Mutating a minibinder against an EthD family reductase

The target is an EthD family reductase from an Actinomycetes bacterium, possibly just one domain of it, and the binder is a 74-residue miniprotein. Every structure and binding effect described here is a computed prediction, not a measurement.

Target sequence: MSKSMLLVLTNPVPGKEAEFEAWYEQQHVPEVLDIPGYVAASRWKKSHLVWPSGRPSVDQSRAALYTVEGDLEEAINALTSRVADGTIVLPDCIDIESIGITPYEFISDTE

Starting design: MRLTILDAIEELLESLPDPDDFEEVYERSISRNDLTDSEKRAILFFFFQFKRAVRNGEKEEFLEAMRRILRRSR

This is the structural model for those sequences.
């Protein structure tokens, strides 16, 4: 079974951070893990520490990493279809403009 | 409500050769009185994903994905 990762970078709407965290953890992650192929999730907050170059590498302050098993294209289509048909609702606490979604394919694990 | 989101996606696809019309298509879509706030947010999501795809040179990949969504919806 092929293994992939879907990296979802997001920002809360300023002033709605608590609502964003509650929605993401209590509703959104469970909804995504209910989609066939999405088998695990982890959530990350961008560190205040910067790499010494002085440039941020991404604009988004939050990351969700989903492990996908099976057909990655079908997993992507299933997620986007659920947004399109209203099964997954995007609330007003997430900044929609800055949502970045990037699929990655597995290369290897390091011991 | 499924019909209205699919109409907006279909209209975006019809403007494909002219990316300068993206904002006009978006504004026309969200000005409809028959859309809920959540439907407008879904349209906004697809609008920004399309703009990102164009910026990244991934326009055709995005459009093919959207065509699959339309086919699955019948």
């Amino acid at each position: 079974m092929s293994k992939s990762m879907l990296l979802v970078l997001t920002n809360p709407v300023p002033g709605k951070e608590a609502e964003f965290e509650a929605w993401y953890e209590q509703q959104h992650v469970p909804e995504v893990l209910d989609i066939p192929g999405y088998v695990a999730a982890s959530r990350w907050k961008k560190s205040h520490l910067v790499w010494p170059s002085g440039r941020p590498s991404v604009d988004q302050s939050r990351a969700a990493l989903y492990t996908v098993e099976g057909d990655l294209e079908e997993a992507i289509n299933a997620l986007t279809s659920r947004v399109a048909d209203g099964t997954i609702v995007l609330p007003d606490c997430i900044d929609i403009e800055s949502i970045g979604i990037t699929p990655y394919e597995f290369i290897s694990d390091t011991e | 409500m499924r019909l209205t989101i699919l109409d907006a996606i279909e209209e975006l696809l019809e403007s494909l050769p002219d990316p300068d019309d993206f904002e006009e298509v978006y504004e026309r879509s969200i000005s409809r009185n028959d859309l809920t706030d959540s439907e407008k947010r879904a349209i906004l999501f697809f609008f920004f994903q399309f703009k990102r795809a164009v910026r990244n040179g991934e326009k055709e990949e995005f459009l093919e994905a959207m065509r699959r969504i339309l086919r699955r919806s019948r």

The starting design leans on its third helix, where F45, F46, L44 and F48 cover a hydrophobic surface formed by target T80, V83, A84, L90, I96, I99 and I101. Binder R41 hydrogen-bonds to the backbone of target L90, and Q49 and R52 to that of I99. From helix 1, I5 rests against target A84. From helix 4, I69 meets target T80, while R68 and R72 form salt bridges with target E73 and E74. Each round mutates the working design, the best binder so far.

1. Q: What do I5M in helix 1 and F48K in helix 3 do together? A: The predicted effect is negative, so the starting design stays. M5 reaches target D85 as well as A84, but K48 keeps only target E97, giving up I96, and binder Q49 loses its backbone hydrogen bond. Losing hydrophobic cover may matter, though neither mutation is tested alone.

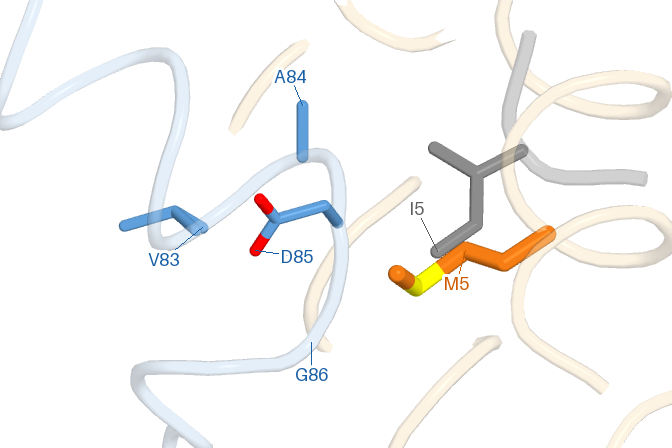
I5M beside target V83, A84, D85 and G86, with the old side chain gray, the new one orange and target residues blue. In every panel, a dashed line is a polar contact in that particular model; the description keeps to bonds found in a majority of the models.

2. Q: How does I5L fare by itself? A: It is predicted to be beneficial and enters the working design. Leucine still lies against target A84, and binder L6 now joins it. Binder R41 gains target D92, while F48 loses I96. Moving the side chain's branch point may let helix 1 settle more snugly.

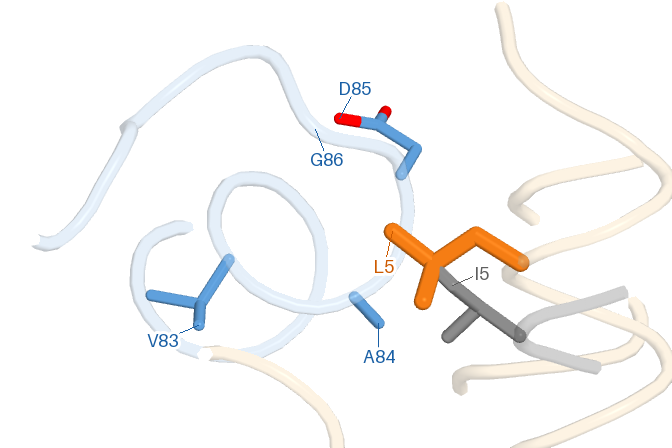
I5L with target V83, A84, D85 and G86.

3. Q: What follows from F46M and F48Y, both in helix 3? A: The pair is expected to hurt badly and is dropped. M46 retains target T80, V83 and A84, and Y48 adds I96 to E97, although binder L6 leaves A84. These contacts hardly explain so large a loss, and either mutation could be responsible.

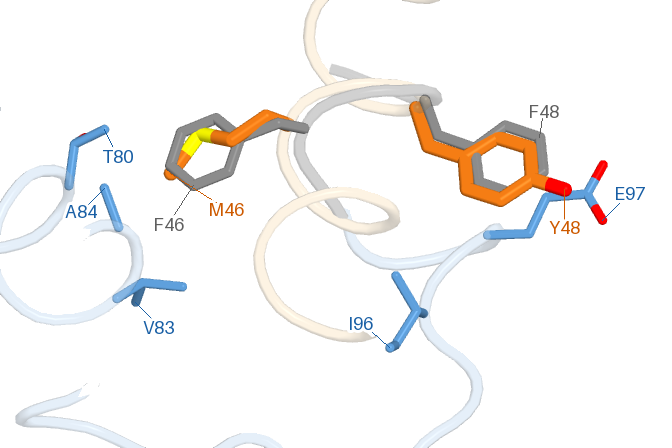
F46M and F48Y with target T80, V83, A84, I96 and E97.

4. Q: What happens when A42D puts an acid in helix 3? A: The predicted effect is negative. Alanine only grazes target V83, whereas aspartate presses against it and hydrogen-bonds to the L90 backbone. Stripping water from a charged group in this hydrophobic spot probably costs more than the bond repays.

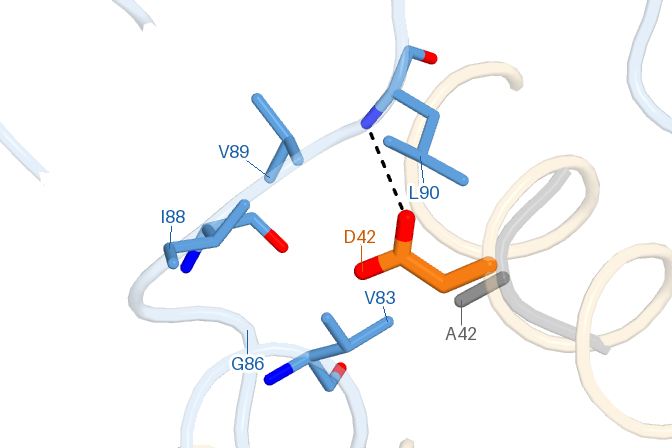
A42D with target V83, G86, I88, V89 and L90.

5. Q: What does F45S do in the middle of helix 3? A: It is predicted to be strongly deleterious. Phenylalanine spans target V83, L90, I96, I99 and I101, and with serine the binder can no longer be placed reliably. The ring appears to be an anchor that a small polar side chain cannot replace.

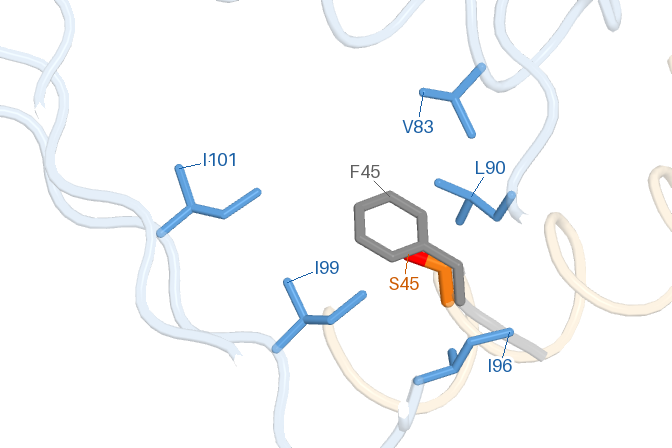
F45S, laid onto the earlier design's pose, with target V83, L90, I96, I99 and I101.

6. Q: And F45L, combined with S38I earlier in the same helix? A: This combination is expected to hurt. L45 holds target L90, I96 and I99 but misses V83 and I101, and binder Q49 loses its hydrogen bond. I38 sits more firmly on target V89 than serine does, and binder R2 and R41 gain backbone bonds. Leucine may underfill the site, but its effect is not isolated.

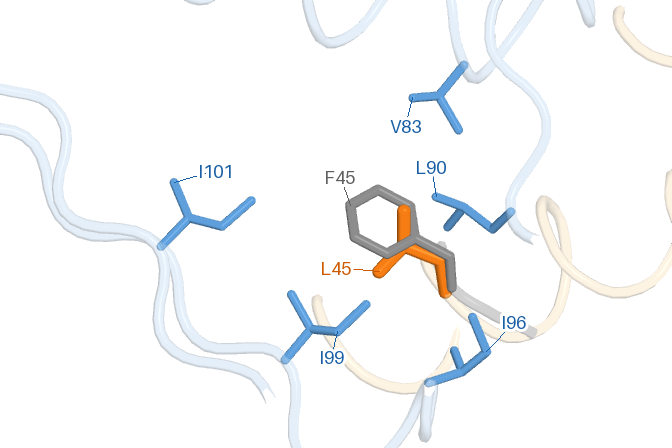
F45L with target V83, L90, I96, I99 and I101.

7. Q: What comes of R52I, further along helix 3? A: The predicted effect is positive, and I52 joins L5 in the working design. Arginine's hydrogen bonds to the backbone of target E97 and I99 give way to a faint contact with I99. Meanwhile binder R41 gains a bond to the P91 backbone, F48 regains I96, and L44 loosens from it. The benefit may come indirectly, from the helix reseating.

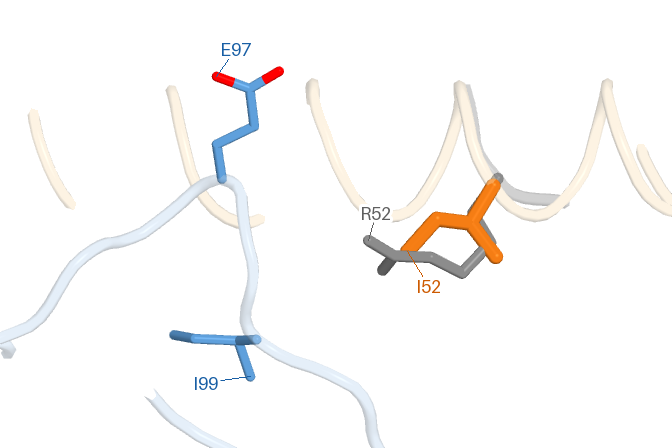
R52I with target E97 and I99.

8. Q: How do L6F in helix 1 and F46L in helix 3 fare? A: Together they are predicted to be highly deleterious. F6 loses leucine's hold on target A84 and D85, and L46 keeps A84 but abandons T80 and V83. Binder L5 also shifts from A84 to D85. Packing against the target helix thins at both mutated positions, so the cost may be shared.

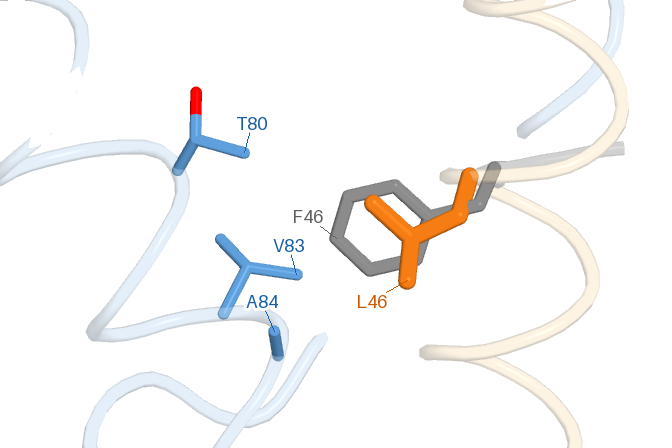
F46L with target T80, V83 and A84.

9. Q: What about L6H alone? A: It is expected to hurt. Histidine makes no lasting contact where leucine meets target A84 and D85, and binder R41 loses its bond to P91. A flat ring may fit here less well than an aliphatic side chain.

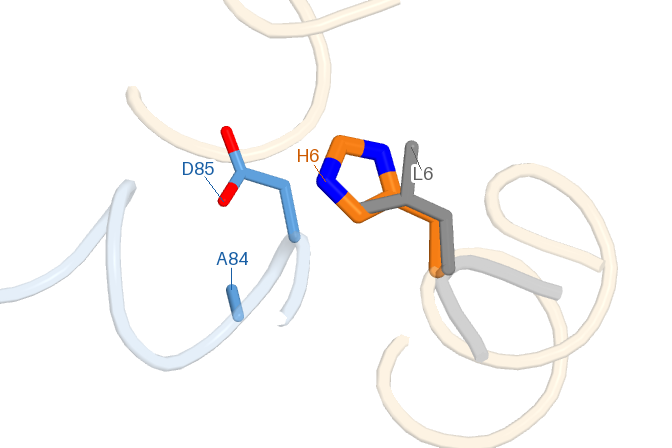
L6H with target A84 and D85.

10. Q: What is the effect of F48S in helix 3? A: The prediction is negative. Phenylalanine covers target I96 and E97, while serine offers a hydrogen bond to the E97 backbone. Binder L44 moves against both residues, but neither gain seems to replace the ring's packing.

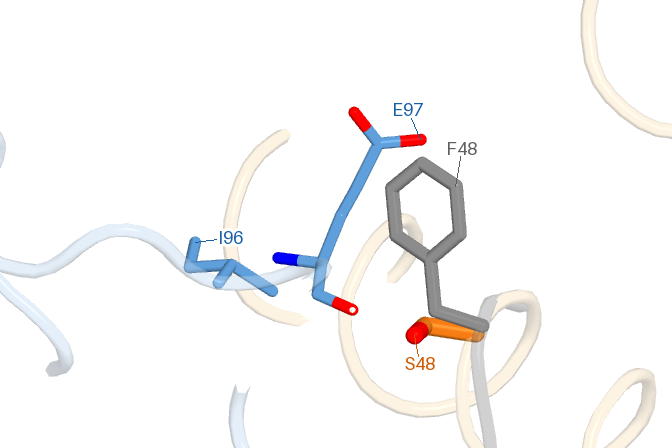
F48S with target I96 and E97.

11. Q: What does S73L do near the end of the binder's helix 4? A: It is predicted to be neutral, so serine stays. Leucine turns a glancing contact with target S81 into packing against S81 and D85. However, binder L5 loses A84, L6 loses D85, and R41 loses its P91 bond, so gains and losses may cancel.

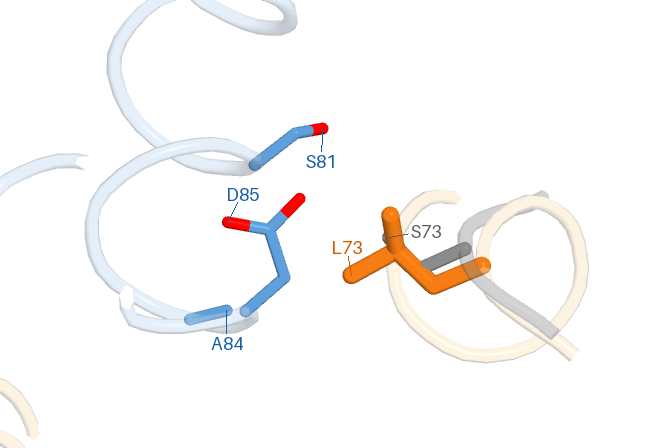
S73L with target S81, A84 and D85.

12. Q: What if helix 3 takes A42V and L44K together? A: The predicted effect is strongly negative. V42 meets target A84, where alanine skims V83, and K44 lies closer against target I96 than leucine does. Binder L5 and L6 both lose A84, and L6 also loses D85. Valine may crowd out helix 1, though this round cannot separate the mutations.

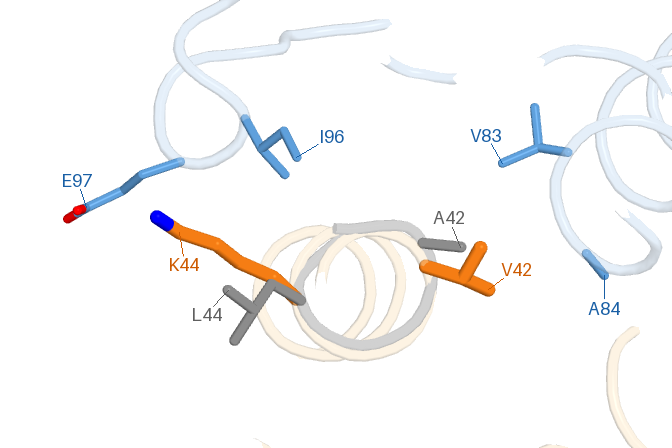
A42V and L44K with target V83, A84, I96 and E97.

13. Q: How does R68K in helix 4 compare? A: No real change is predicted, and arginine stays. Its salt bridge with target E73 dwindles to a slight contact with lysine, suggesting that this ion pair contributes little.

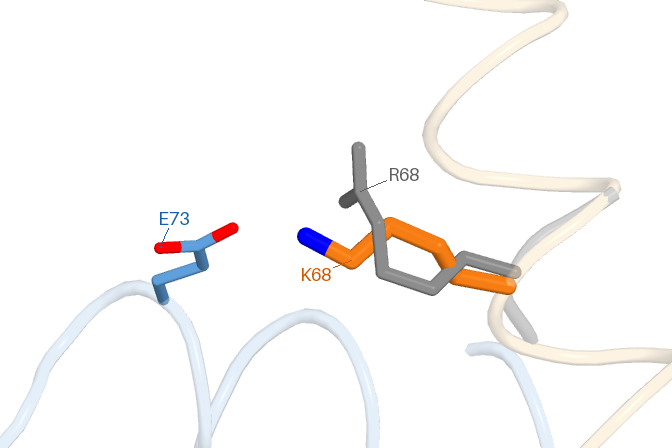
R68K with target E73.

14. Q: What does L5H do in helix 1? A: It is predicted to be deleterious. Histidine exchanges leucine's packing against target A84 for a hydrogen bond to its backbone. Binder I9 also loses A84, and L6 loses D85. Leucine's shape and hydrophobicity seem worth more here than a polar bond.

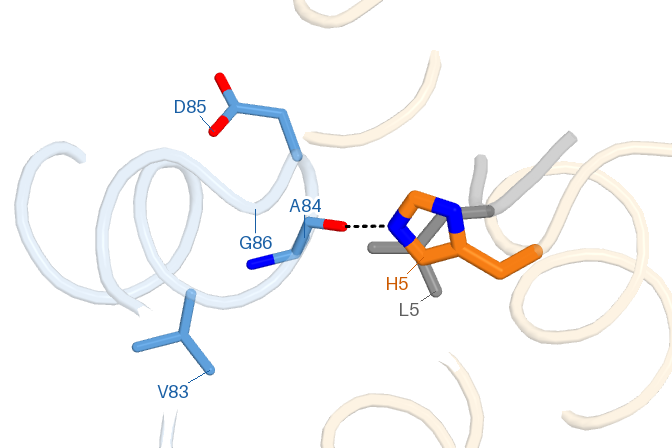
L5H with target V83, A84, D85 and G86.

15. Q: What is the result of R41K in helix 3? A: It is expected to hurt. Lysine lies along target L90, P91, D92 and I96 and forms a salt bridge with D92, but arginine's bonds to the L90 and P91 backbone vanish. This loop apparently suits the broad, hydrogen-donating guanidinium group better than charge alone.

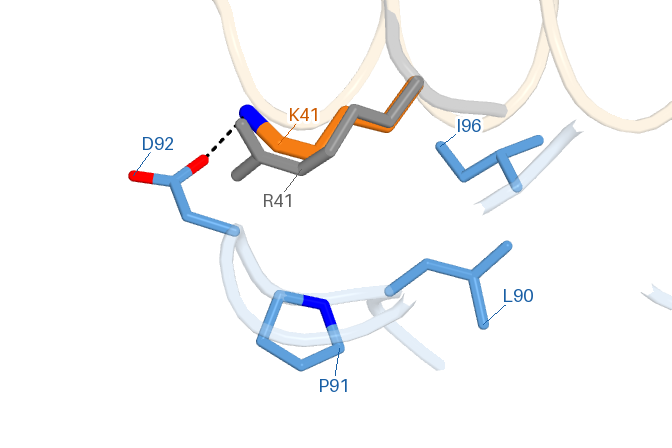
R41K with target L90, P91, D92 and I96.

16. Q: How does L44K behave on its own? A: The predicted effect is neutral, and leucine stays. Lysine firms up a marginal contact with target I96, while binder F48 loses that residue. This points to A42V, alone or in combination with K44, as the source of the loss in round 12.

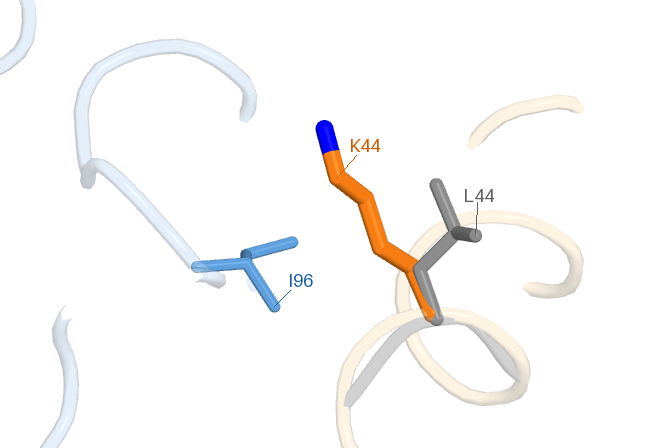
L44K with target I96.

17. Q: What happens with L6Y in helix 1? A: It is predicted to be deleterious. Tyrosine keeps leucine's contacts with target A84 and D85, so those do not explain the result. Binder R41 loses its P91 bond, but that also happens in neutral round 11. As with histidine, a ring may simply fit less well.

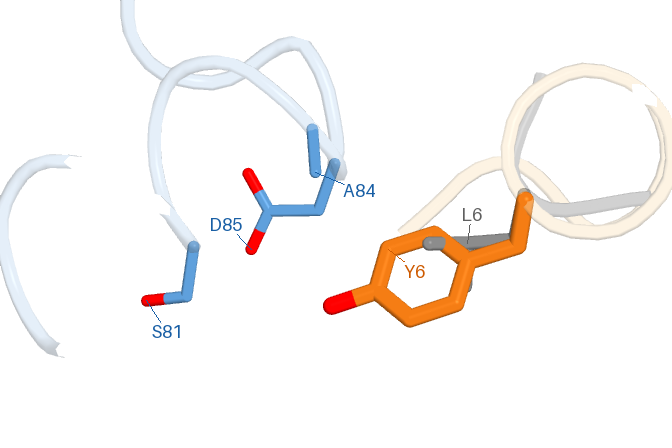
L6Y with target S81, A84 and D85.

18. Q: What do I9L in helix 1 and A65F in helix 4 do together? A: They are expected to help, and both enter the working design. L9 keeps isoleucine's contact with target A84. F65 covers target I76 and T80, where alanine has no stable contact. Binder R72 gains N77 and a hydrogen bond to S81, while I69 leaves S81. The added hydrophobic cover is a plausible cause, but neither mutation is isolated.

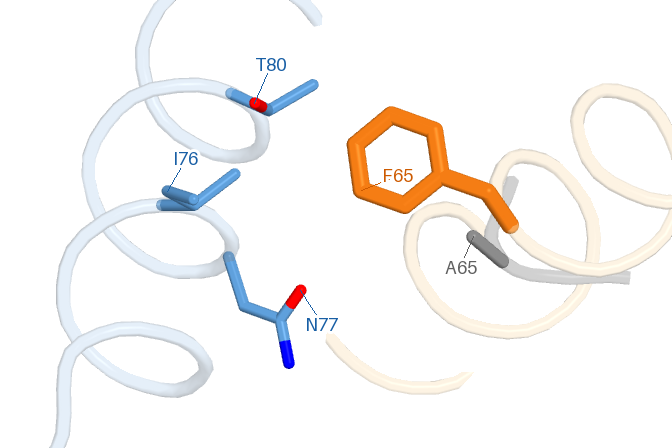
A65F with target I76, N77 and T80.

The best design overall carries I5L, I9L, R52I and A65F. It is predicted to bind far better than the start, with a confidently modelled interface.

Final design: MRLTLLDALEELLESLPDPDDFEEVYERSISRNDLTDSEKRAILFFFFQFKIAVRNGEKEEFLEFMRRILRRSR

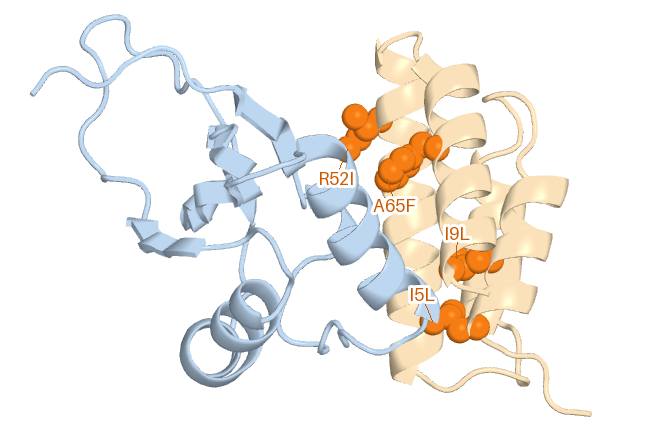
The whole final complex, with the target pale blue, the binder pale orange and side chains that differ from the start as orange spheres.

For this target, the predictions favor a hydrophobic core led by binder F45, which bridges target V83, L90, I99 and I101. Phenylalanine is also favored at 46, against target T80, V83 and A84, and at 48, against I96 and E97, though replacements at 46 are tested only in pairs. Binder position 41 needs arginine to engage the backbone of the target loop at L90, and Q49 supplies a bond to the I99 backbone. The favored design gathers leucines at 5, 6 and 9 around target A84, has isoleucine at 52, and extends the interface over target I76 and T80 with F65, whose benefit is seen only alongside L9.

Binder positions 44, 68 and 73 tolerate the single changes tried. The predictions argue against larger or charged residues at 42, rings at 6, histidine at 5, and serine at 45 or 48. At 5, 42 and 48, a new hydrogen bond does not make up for putting a polar group against the target's hydrophobic surface.